User: The target is a protein annotated as a predicted ATPase from Bordetella, possibly a single domain of it: MSARDEFRKALILLDHGKLGCGEDTLKKAIDMAKQESDPVSLVQALVCLGDLFCETGRPAKARPLLAEALDEQQSCEAQYDDLLAEEFGRARQLCGEQGWAVR

The starting binder is a nanobody, numbered sequentially rather than by an antibody scheme: QVQLQESGGGLVQPGGSLRLSCAASGSLSDYYLMGWYRQPPGKQREWVATINKAGETYYADSVKGRFAISRDNAKNTVYLQMNDLKPEDTAVYYCNAKKIFGSSWGQGTQVTVSS

Structure prediction before any mutation:
């Protein structure tokens, strides 16, 4: 199982309303993406989980996840800006809505 | 891309009630959360409530116990029952349908709580 596969599994769980299972699967995908050095899956899972925490009234849990995703953008020096445009844009939008400073 | 239309806003006295409706034209099958947001005068838009496909609900602390989100899948409609309204609840209320990457928003409906 790859981080990409785990992320796709999480999306299916979320689509079927299984938020608890989806959260756990997203956390696993984040850990796997770090182990595999897969920045695409890492950012996707971080932003998806951060978005879920914001939407379910848990913004404090979202803040470190969204910050990490945006730090990954800086570390990759625009290499994935086109591929992950929606993810980076969403992370900044969510941080802005919460009043959090972003890099 | 689903289109969302809010209705039910208006002028109400403090302590009163309103029910907002959000009718979806198109399929909601790709959308895992439905929600309500509001933008008070001169402030940023803020989250109010969400409901998932399983019917689980989540609320901002400021509305908990006063507002209730629900959905009617047969009518493809999401509701926000607002009770014990306060002047602080005055805002444009927006319906939102959320995909994993992106959202659909309604045009908004004005709620004004004033004597």
């Amino acid at each position: 199982m790859s981080a990409r596969d785990e992320f796709r599994k999480a999306l299916i769980l979320l689509d079927h309303g299984k938020l608890g299972c989806g959260e756990d699967t997203l956390k696993k995908a984040i850990d796997m993406a770090k182990q595999e050095s897969d920045p695409v899956s890492l950012v996707q899972a971080l932003v998806c989980l951060g978005d879920l925490f914001c939407e379910t009234g848990r913004p404090a849990k979202a803040r470190p996840l969204l910050a990490e995703a945006l730090d990954e953008q800086q570390s990759c020096e625009a290499q994935y800006d086109d591929l992950l445009a929606e993810e980076f844009g969403r992370a900044r939008q969510l941080c802005g809505e919460q009043g959090w400073a972003v890099r | 891309q689903v289109q969302l239309q809010e209705s039910g806003g208006g002028l109400v006295q403090p302590g009163g009630s309103l029910r907002l409706s959000c009718a979806a034209s198109g399929s909601l099958s790709d959308y895992y959360l439905m929600g309500w947001y509001r933008q008070p005068p001169g402030k940023q838009r803020e989250w109010v409530a969400t409901i998932n496909k399983a019917g689980e609900t989540y609320y901002a602390d400021s509305v908990k116990g006063r507002f209730a989100i629900s959905r009617d899948n047969a009518k493809n409609t999401v509701y926000l029952q607002m009770n014990d309204l306060k002047p602080e609840d005055t805002a444009v209320y927006y319906c939102n349908a959320k995909k994993i990457f992106g959202s659909s928003w309604g045009q908004g409906t004005q709620v004004t709580v004033s004597s």

What is the site like?

Advisor: It is mostly helical. Target L11, L14 and L19 offer hydrophobic surface around D15, H16 and a loop at G17. Nearby lie acidic D51 and E55, along with T56, G57 and basic R90. All structures and binding effects here come from computation, not from experiment.

User: The starting nanobody has no reliable placement, so its contacts are unknown. Can Y32V/F101Y, in CDR1 and CDR3, be regarded as beneficial?

Advisor: No, it is predicted to be detrimental. The mutant also fails to settle on the target, so contacts cannot explain the loss.

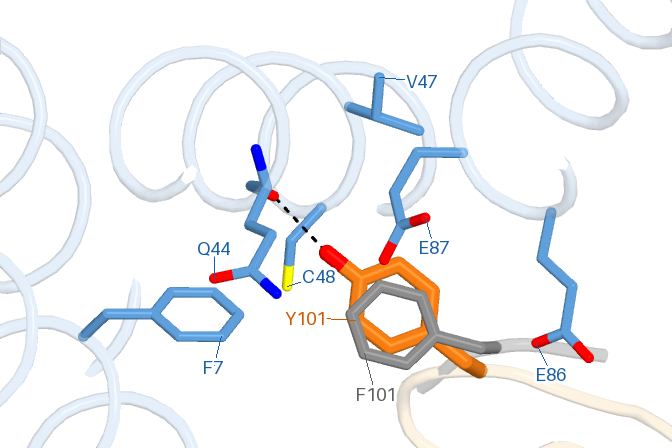
F101Y near target F7 and E86, with the old side chain gray, the new one orange and target residues blue. Throughout, dashed lines are the polar contacts of just the one model drawn; the discussion ignores those that don't recur across predictions.

User: Determine whether binding rises after D30E/L33Q, both in the unplaced CDR1.

Advisor: No, predicted binding falls. Losing a hydrophobic leucine might matter, but the placement stays uncertain and neither change is tested alone.

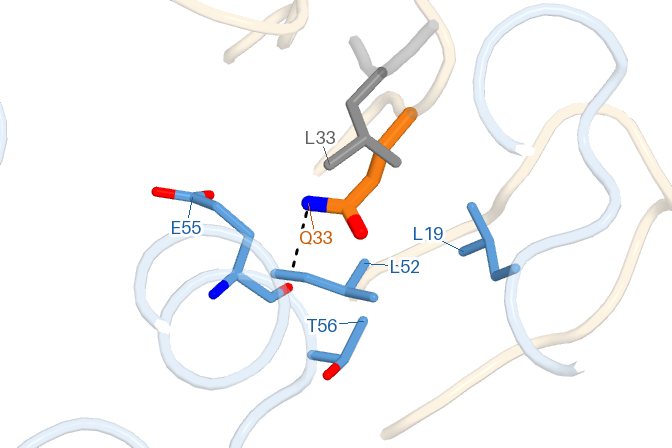
L33Q near target L19, E55 and T56.

User: Explain briefly how Y58F/K98R, in CDR2 and CDR3, affects binding, again with no known contacts to start from.

Advisor: It leaves predicted binding about as is. Both changes are conservative, and no dependable pose emerges. The starting design remains the running best.

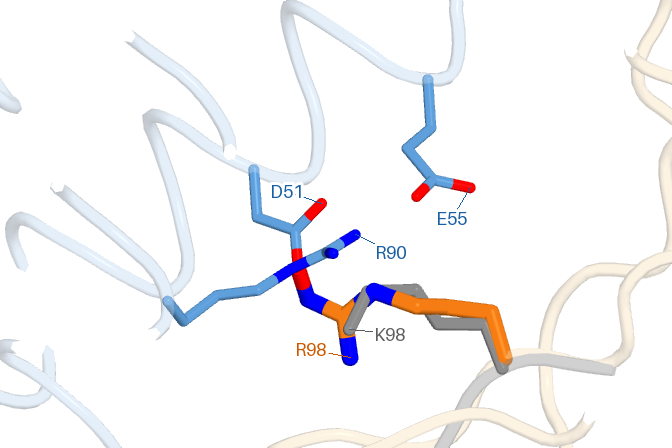
K98R near target D51, E55 and R90.

User: Would swapping the running best for T50K/S103D, which charges two small polar residues of unknown contacts, improve our hit?

Advisor: No, it is a predicted setback. The nanobody still finds no clear placement, leaving the cause open.

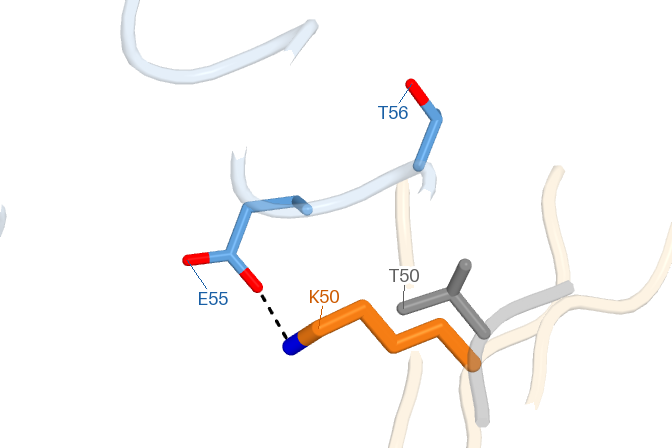
T50K near target E55 and T56.

User: Is Y31F/F101D, changing aromatics in CDR1 and CDR3 that have no known partners, an upgrade?

Advisor: Yes, it is a predicted upgrade and becomes the running best. A credible pose now appears, yet neither F31 nor D101 touches the target consistently. Any effect may be indirect, perhaps through loop shape.

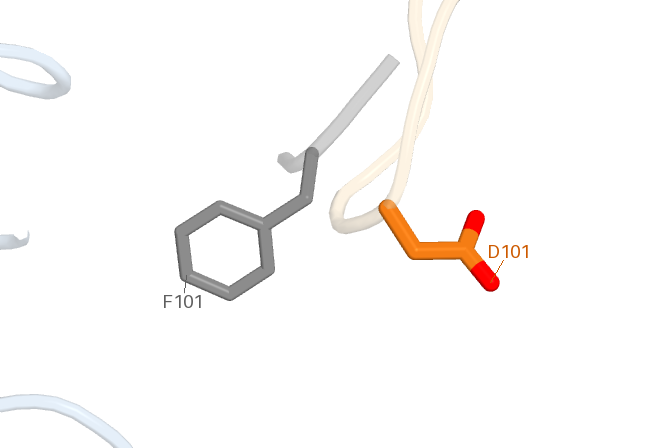
F101D, with the old binder laid onto the new pose and no target residue close enough to draw.

User: In that pose, binder Y32 rests on target L14, N52 on L19, Y58 on T56, and I100 on L11 and D15. Can Y32P/N52G/Y58V/I100T be regarded as beneficial?

Advisor: No, it is strongly detrimental in the prediction, and the pose dissolves. Shrinking these side chains together probably strips away too much packing, and proline may distort CDR1.

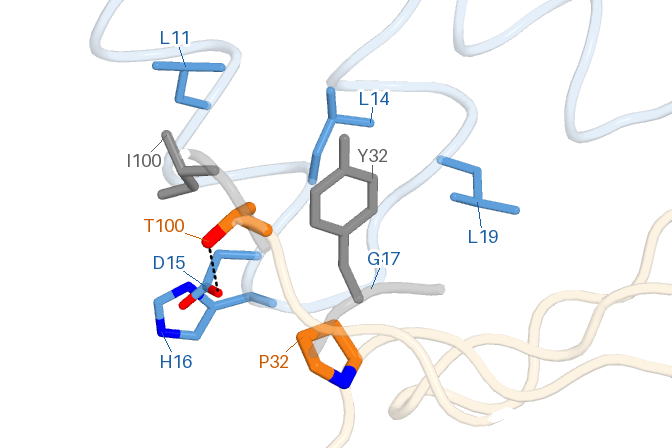
Y32P and I100T near target L11, L14 and D15.

User: Binder N52 and Y58 still meet target L19 and T56 respectively, while L28 and D101 have no lasting contacts. Determine whether binding rises after L28I/N52S/Y58F/D101F.

Advisor: Yes, predicted binding rises, making this the running best. Binder I28 stays uninvolved, S52 keeps target L19, F58 covers L19 and T56, and the restored F101 reaches L11. Binder L33 gains target L19 and E55, I100 trades D15 for L14, and K53 leaves G17. Better burial of the target's leucines is a plausible reason, though no single change can claim it.

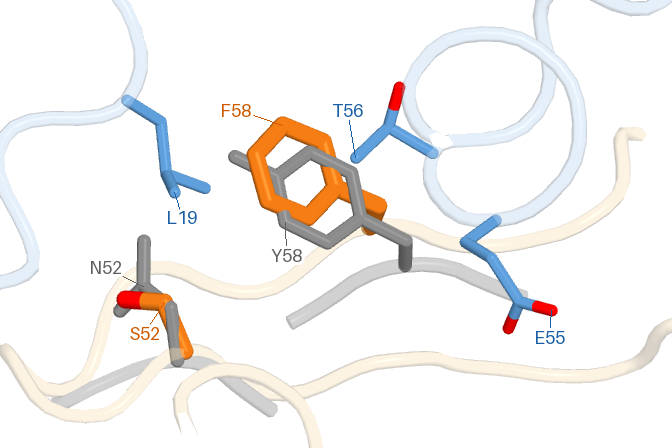
Y58F and N52S near target L19 and T56.

User: Binder F101 now lies against target L11. Explain briefly how F101Y affects binding.

Advisor: It leaves predicted binding essentially as is, so F101 stays. The tyrosine gives up target L11 and only grazes F7 and E86, suggesting that this ring's contact with L11 is dispensable.

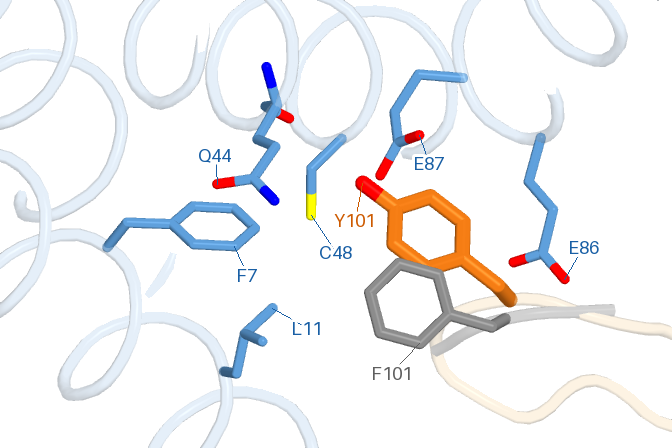
F101Y near target F7, L11 and E86.

User: Binder A54 in CDR2 just brushes target G17. Binder K98 lies against target D51 and E55, forming a salt bridge to D51, with like-charged R90 nearby. Would swapping to A54L/K98R improve our hit?

Advisor: Yes, it is a predicted improvement and carries forward. Binder L54 sits more fully against target G17, while R98 keeps the D51 bridge, still near R90. Leucine may cover the backbone that glycine leaves exposed, and arginine's broad charged group suits carboxylates, but their shares cannot be separated.

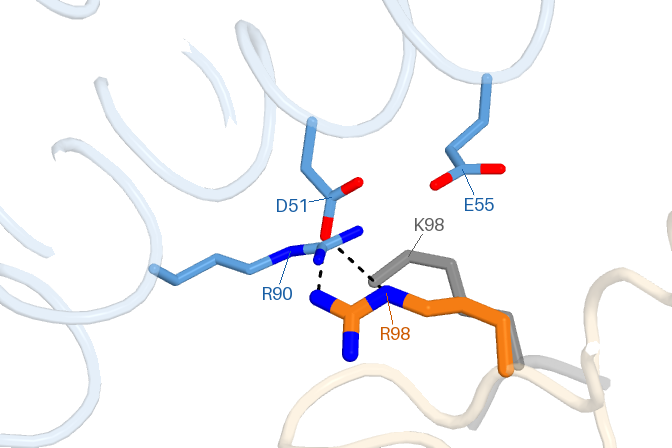
K98R near target D51, E55 and R90.

User: Binder K99 in CDR3 has no persistent target contact. Is K99D an upgrade?

Advisor: Yes, it is a predicted upgrade and the new running best. D99 makes no persistent contact either. Binder I100 shifts from target L14 to D15, while K53 loses packing with D15 and F101 with F7. This change acts alone, so the gain is its own, possibly through repositioning CDR3, though the contacts do not settle why.

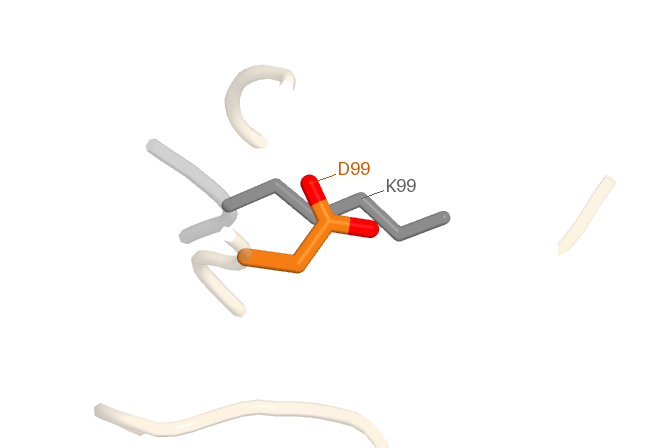
K99D, with no target residue close enough to draw.

User: Binder E56 in CDR2 skims target L19, and I100 nestles against target L11 and D15. Can E56W/I100L be regarded as beneficial?

Advisor: No, it is predicted to be highly detrimental. W56 finds no stable partner, L100 keeps the same neighbors, and binder K53 picks up target G17. These shifts hardly explain so large a loss. An exposed tryptophan or leucine's different branching could be responsible.

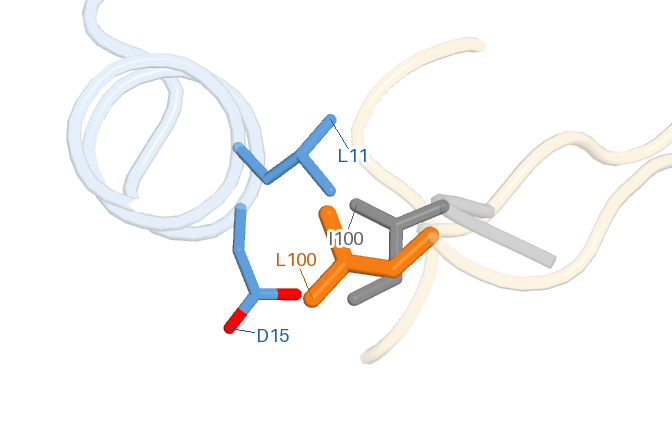
I100L near target L11 and D15.

User: Binder F58 covers target L19 and T56, while S29, D99 and G102 have no regular partners. Determine whether binding rises after S29N/F58Y/D99K/G102S.

Advisor: No, predicted binding falls sharply. Y58 keeps both contacts, and the other new residues stay off the target. Binder I100 returns from target D15 to L14, while K53 regains D15 and F101 regains F7. Undoing the helpful K99D probably contributes, though the other changes may too.

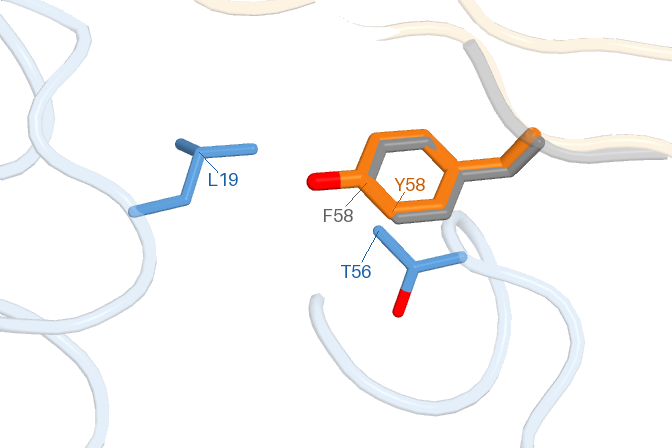
F58Y near target L19 and T56.

User: Binder Y32 touches target L14 and D15, L33 touches L19 and E55, and F58 touches L19 and T56. Binder R98 now bridges both target D51 and E55. Explain briefly how Y32E/L33G/F58Y/R98F affects binding.

Advisor: It severely erodes predicted binding, and no trustworthy pose remains. Likely reasons are that E32 brings negative charge toward target D15, G33 has no side chain to pack, and F98 cannot form salt bridges.

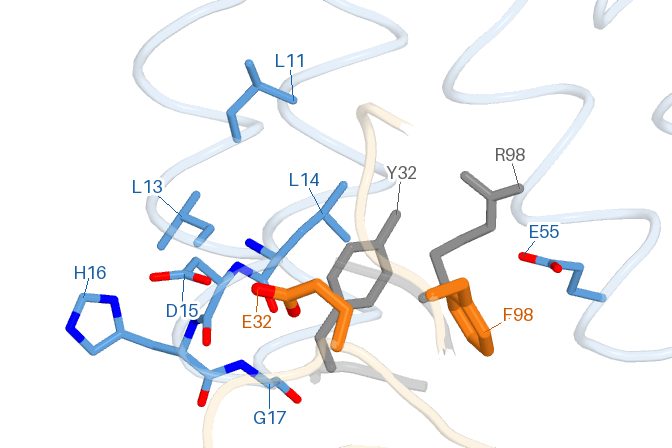
R98F and Y32E near target L14, D15 and E55, with the mutant laid onto the earlier design's pose.

User: Starting from those same contacts, would swapping to Y32F/L33P/F58Q/R98G improve our hit?

Advisor: No, it is a major predicted setback, again without a defined placement. The charge at binder position 98 disappears, position 58 loses its ring, and proline may strain CDR1. The milder Y32F cannot be judged in this company.

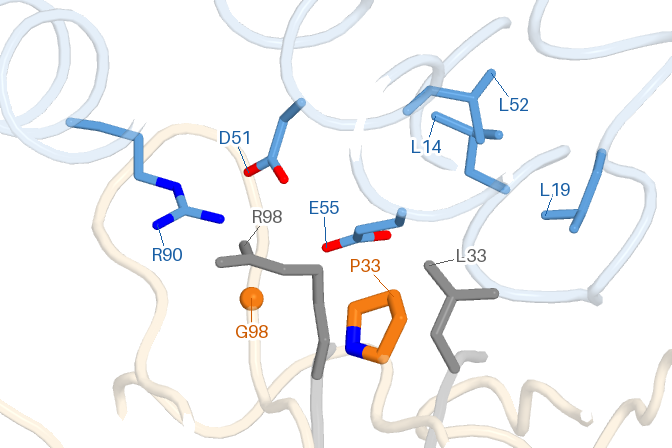
R98G and L33P near target L19, D51 and E55.

User: Binder F31 has no firm contact, S52 meets target L19, F58 meets L19 and T56, and R98 bridges D51 and E55. Is F31Y/S52N/F58Y/R98K, which restores their starting residues, an upgrade?

Advisor: No, it is a steep predicted downgrade. Y31 stays uninvolved, N52 keeps target L19, and K98 keeps the bridges. However, binder Y58 and L33 lose target L19, and L54 loses G17. New packing by binder Y37 on target E55, Q44 on G96 and K53 on G17 evidently does not compensate. Poorer coverage of L19 may be part of the cause.

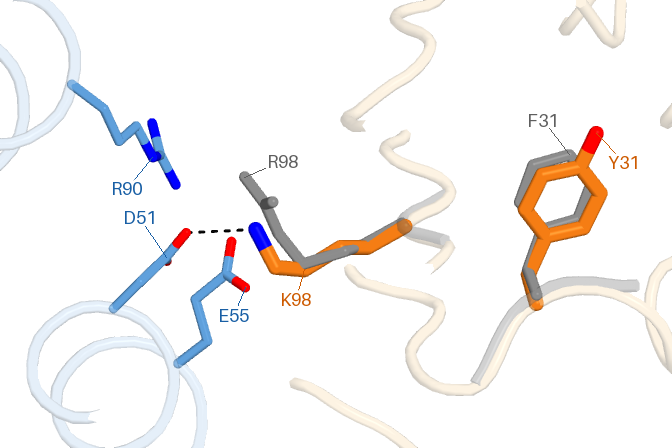
R98K and F31Y, with target D51, E55 and R90.

User: Binder L33 contacts target L19 and E55, T50 hydrogen-bonds to the E55 backbone, E56 grazes L19, and F58 covers L19 and T56. Can L33V/T50S/E56H/F58W be regarded as beneficial?

Advisor: No, it is predicted to be very detrimental. S50 and W58 preserve their contacts, but V33 keeps only target E55, and H56 loses touch with L19. Target E55 also loses its hydrogen bond from binder Y37 and its bridge to R98, while binder K53 gains packing along target D15, H16 and G17. The shorter valine and bulkier tryptophan may unseat the interface around E55.

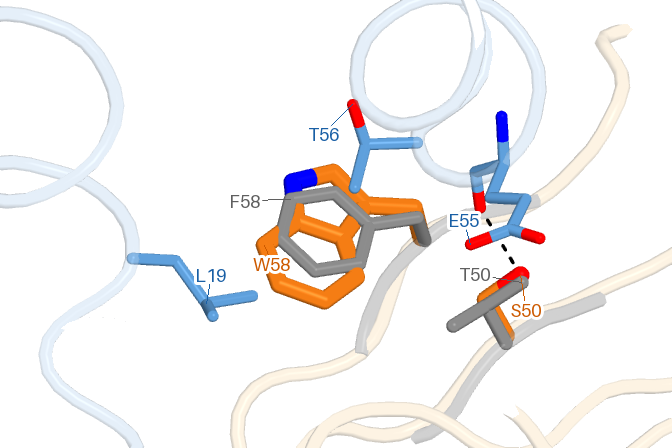
F58W and T50S near target L19, E55 and T56.

User: Which design is best overall?

Advisor: The one carrying L28I/Y31F/N52S/A54L/Y58F/K98R/K99D, with a confidently modelled interface and far better predicted binding than the start: QVQLQESGGGLVQPGGSLRLSCAASGSISDFYLMGWYRQPPGKQREWVATISKLGETFYADSVKGRFAISRDNAKNTVYLQMNDLKPEDTAVYYCNARDIFGSSWGQGTQVTVSS

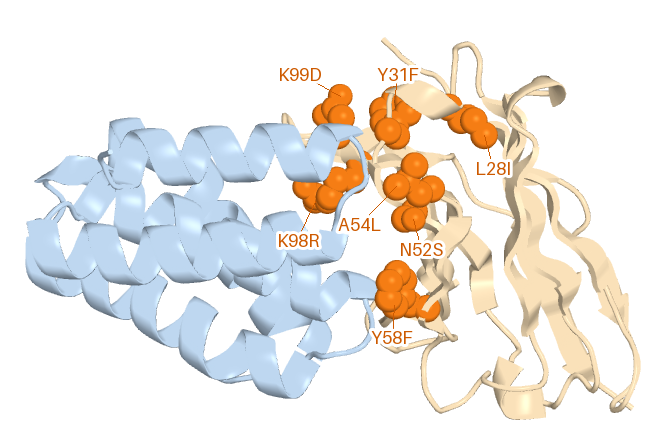
The final complex, with the target pale blue, the binder pale orange and side chains that differ from the start as orange spheres.

User: What does this target want from a binder?

Advisor: The predictions favor surrounding target E55 with polar partners. Binder R98 forms salt bridges to it and to D51, despite nearby R90. Framework Y37 hydrogen-bonds to E55, and T50 and framework W47 bond to its backbone, with W47 also lying along target T56 and G57.

They also favor hydrophobic cover for the target's leucines: binder L33 and F58 on L19 with a small S52 alongside, aromatic Y32 on L14, and branched I100 on L11. Binder L54 covers target G17, and K53 hydrogen-bonds to the D15 backbone. Aspartate is preferred to lysine at binder position 99 even without direct contact, while position 101 accepts phenylalanine or tyrosine.

The predictions disfavor mutants that remove the positive charge at binder position 98, shrink the packing residues, put proline at 32 or 33, or place bulky rings at 56. Those changes all come in combinations, so each warning is an inference rather than an isolated effect.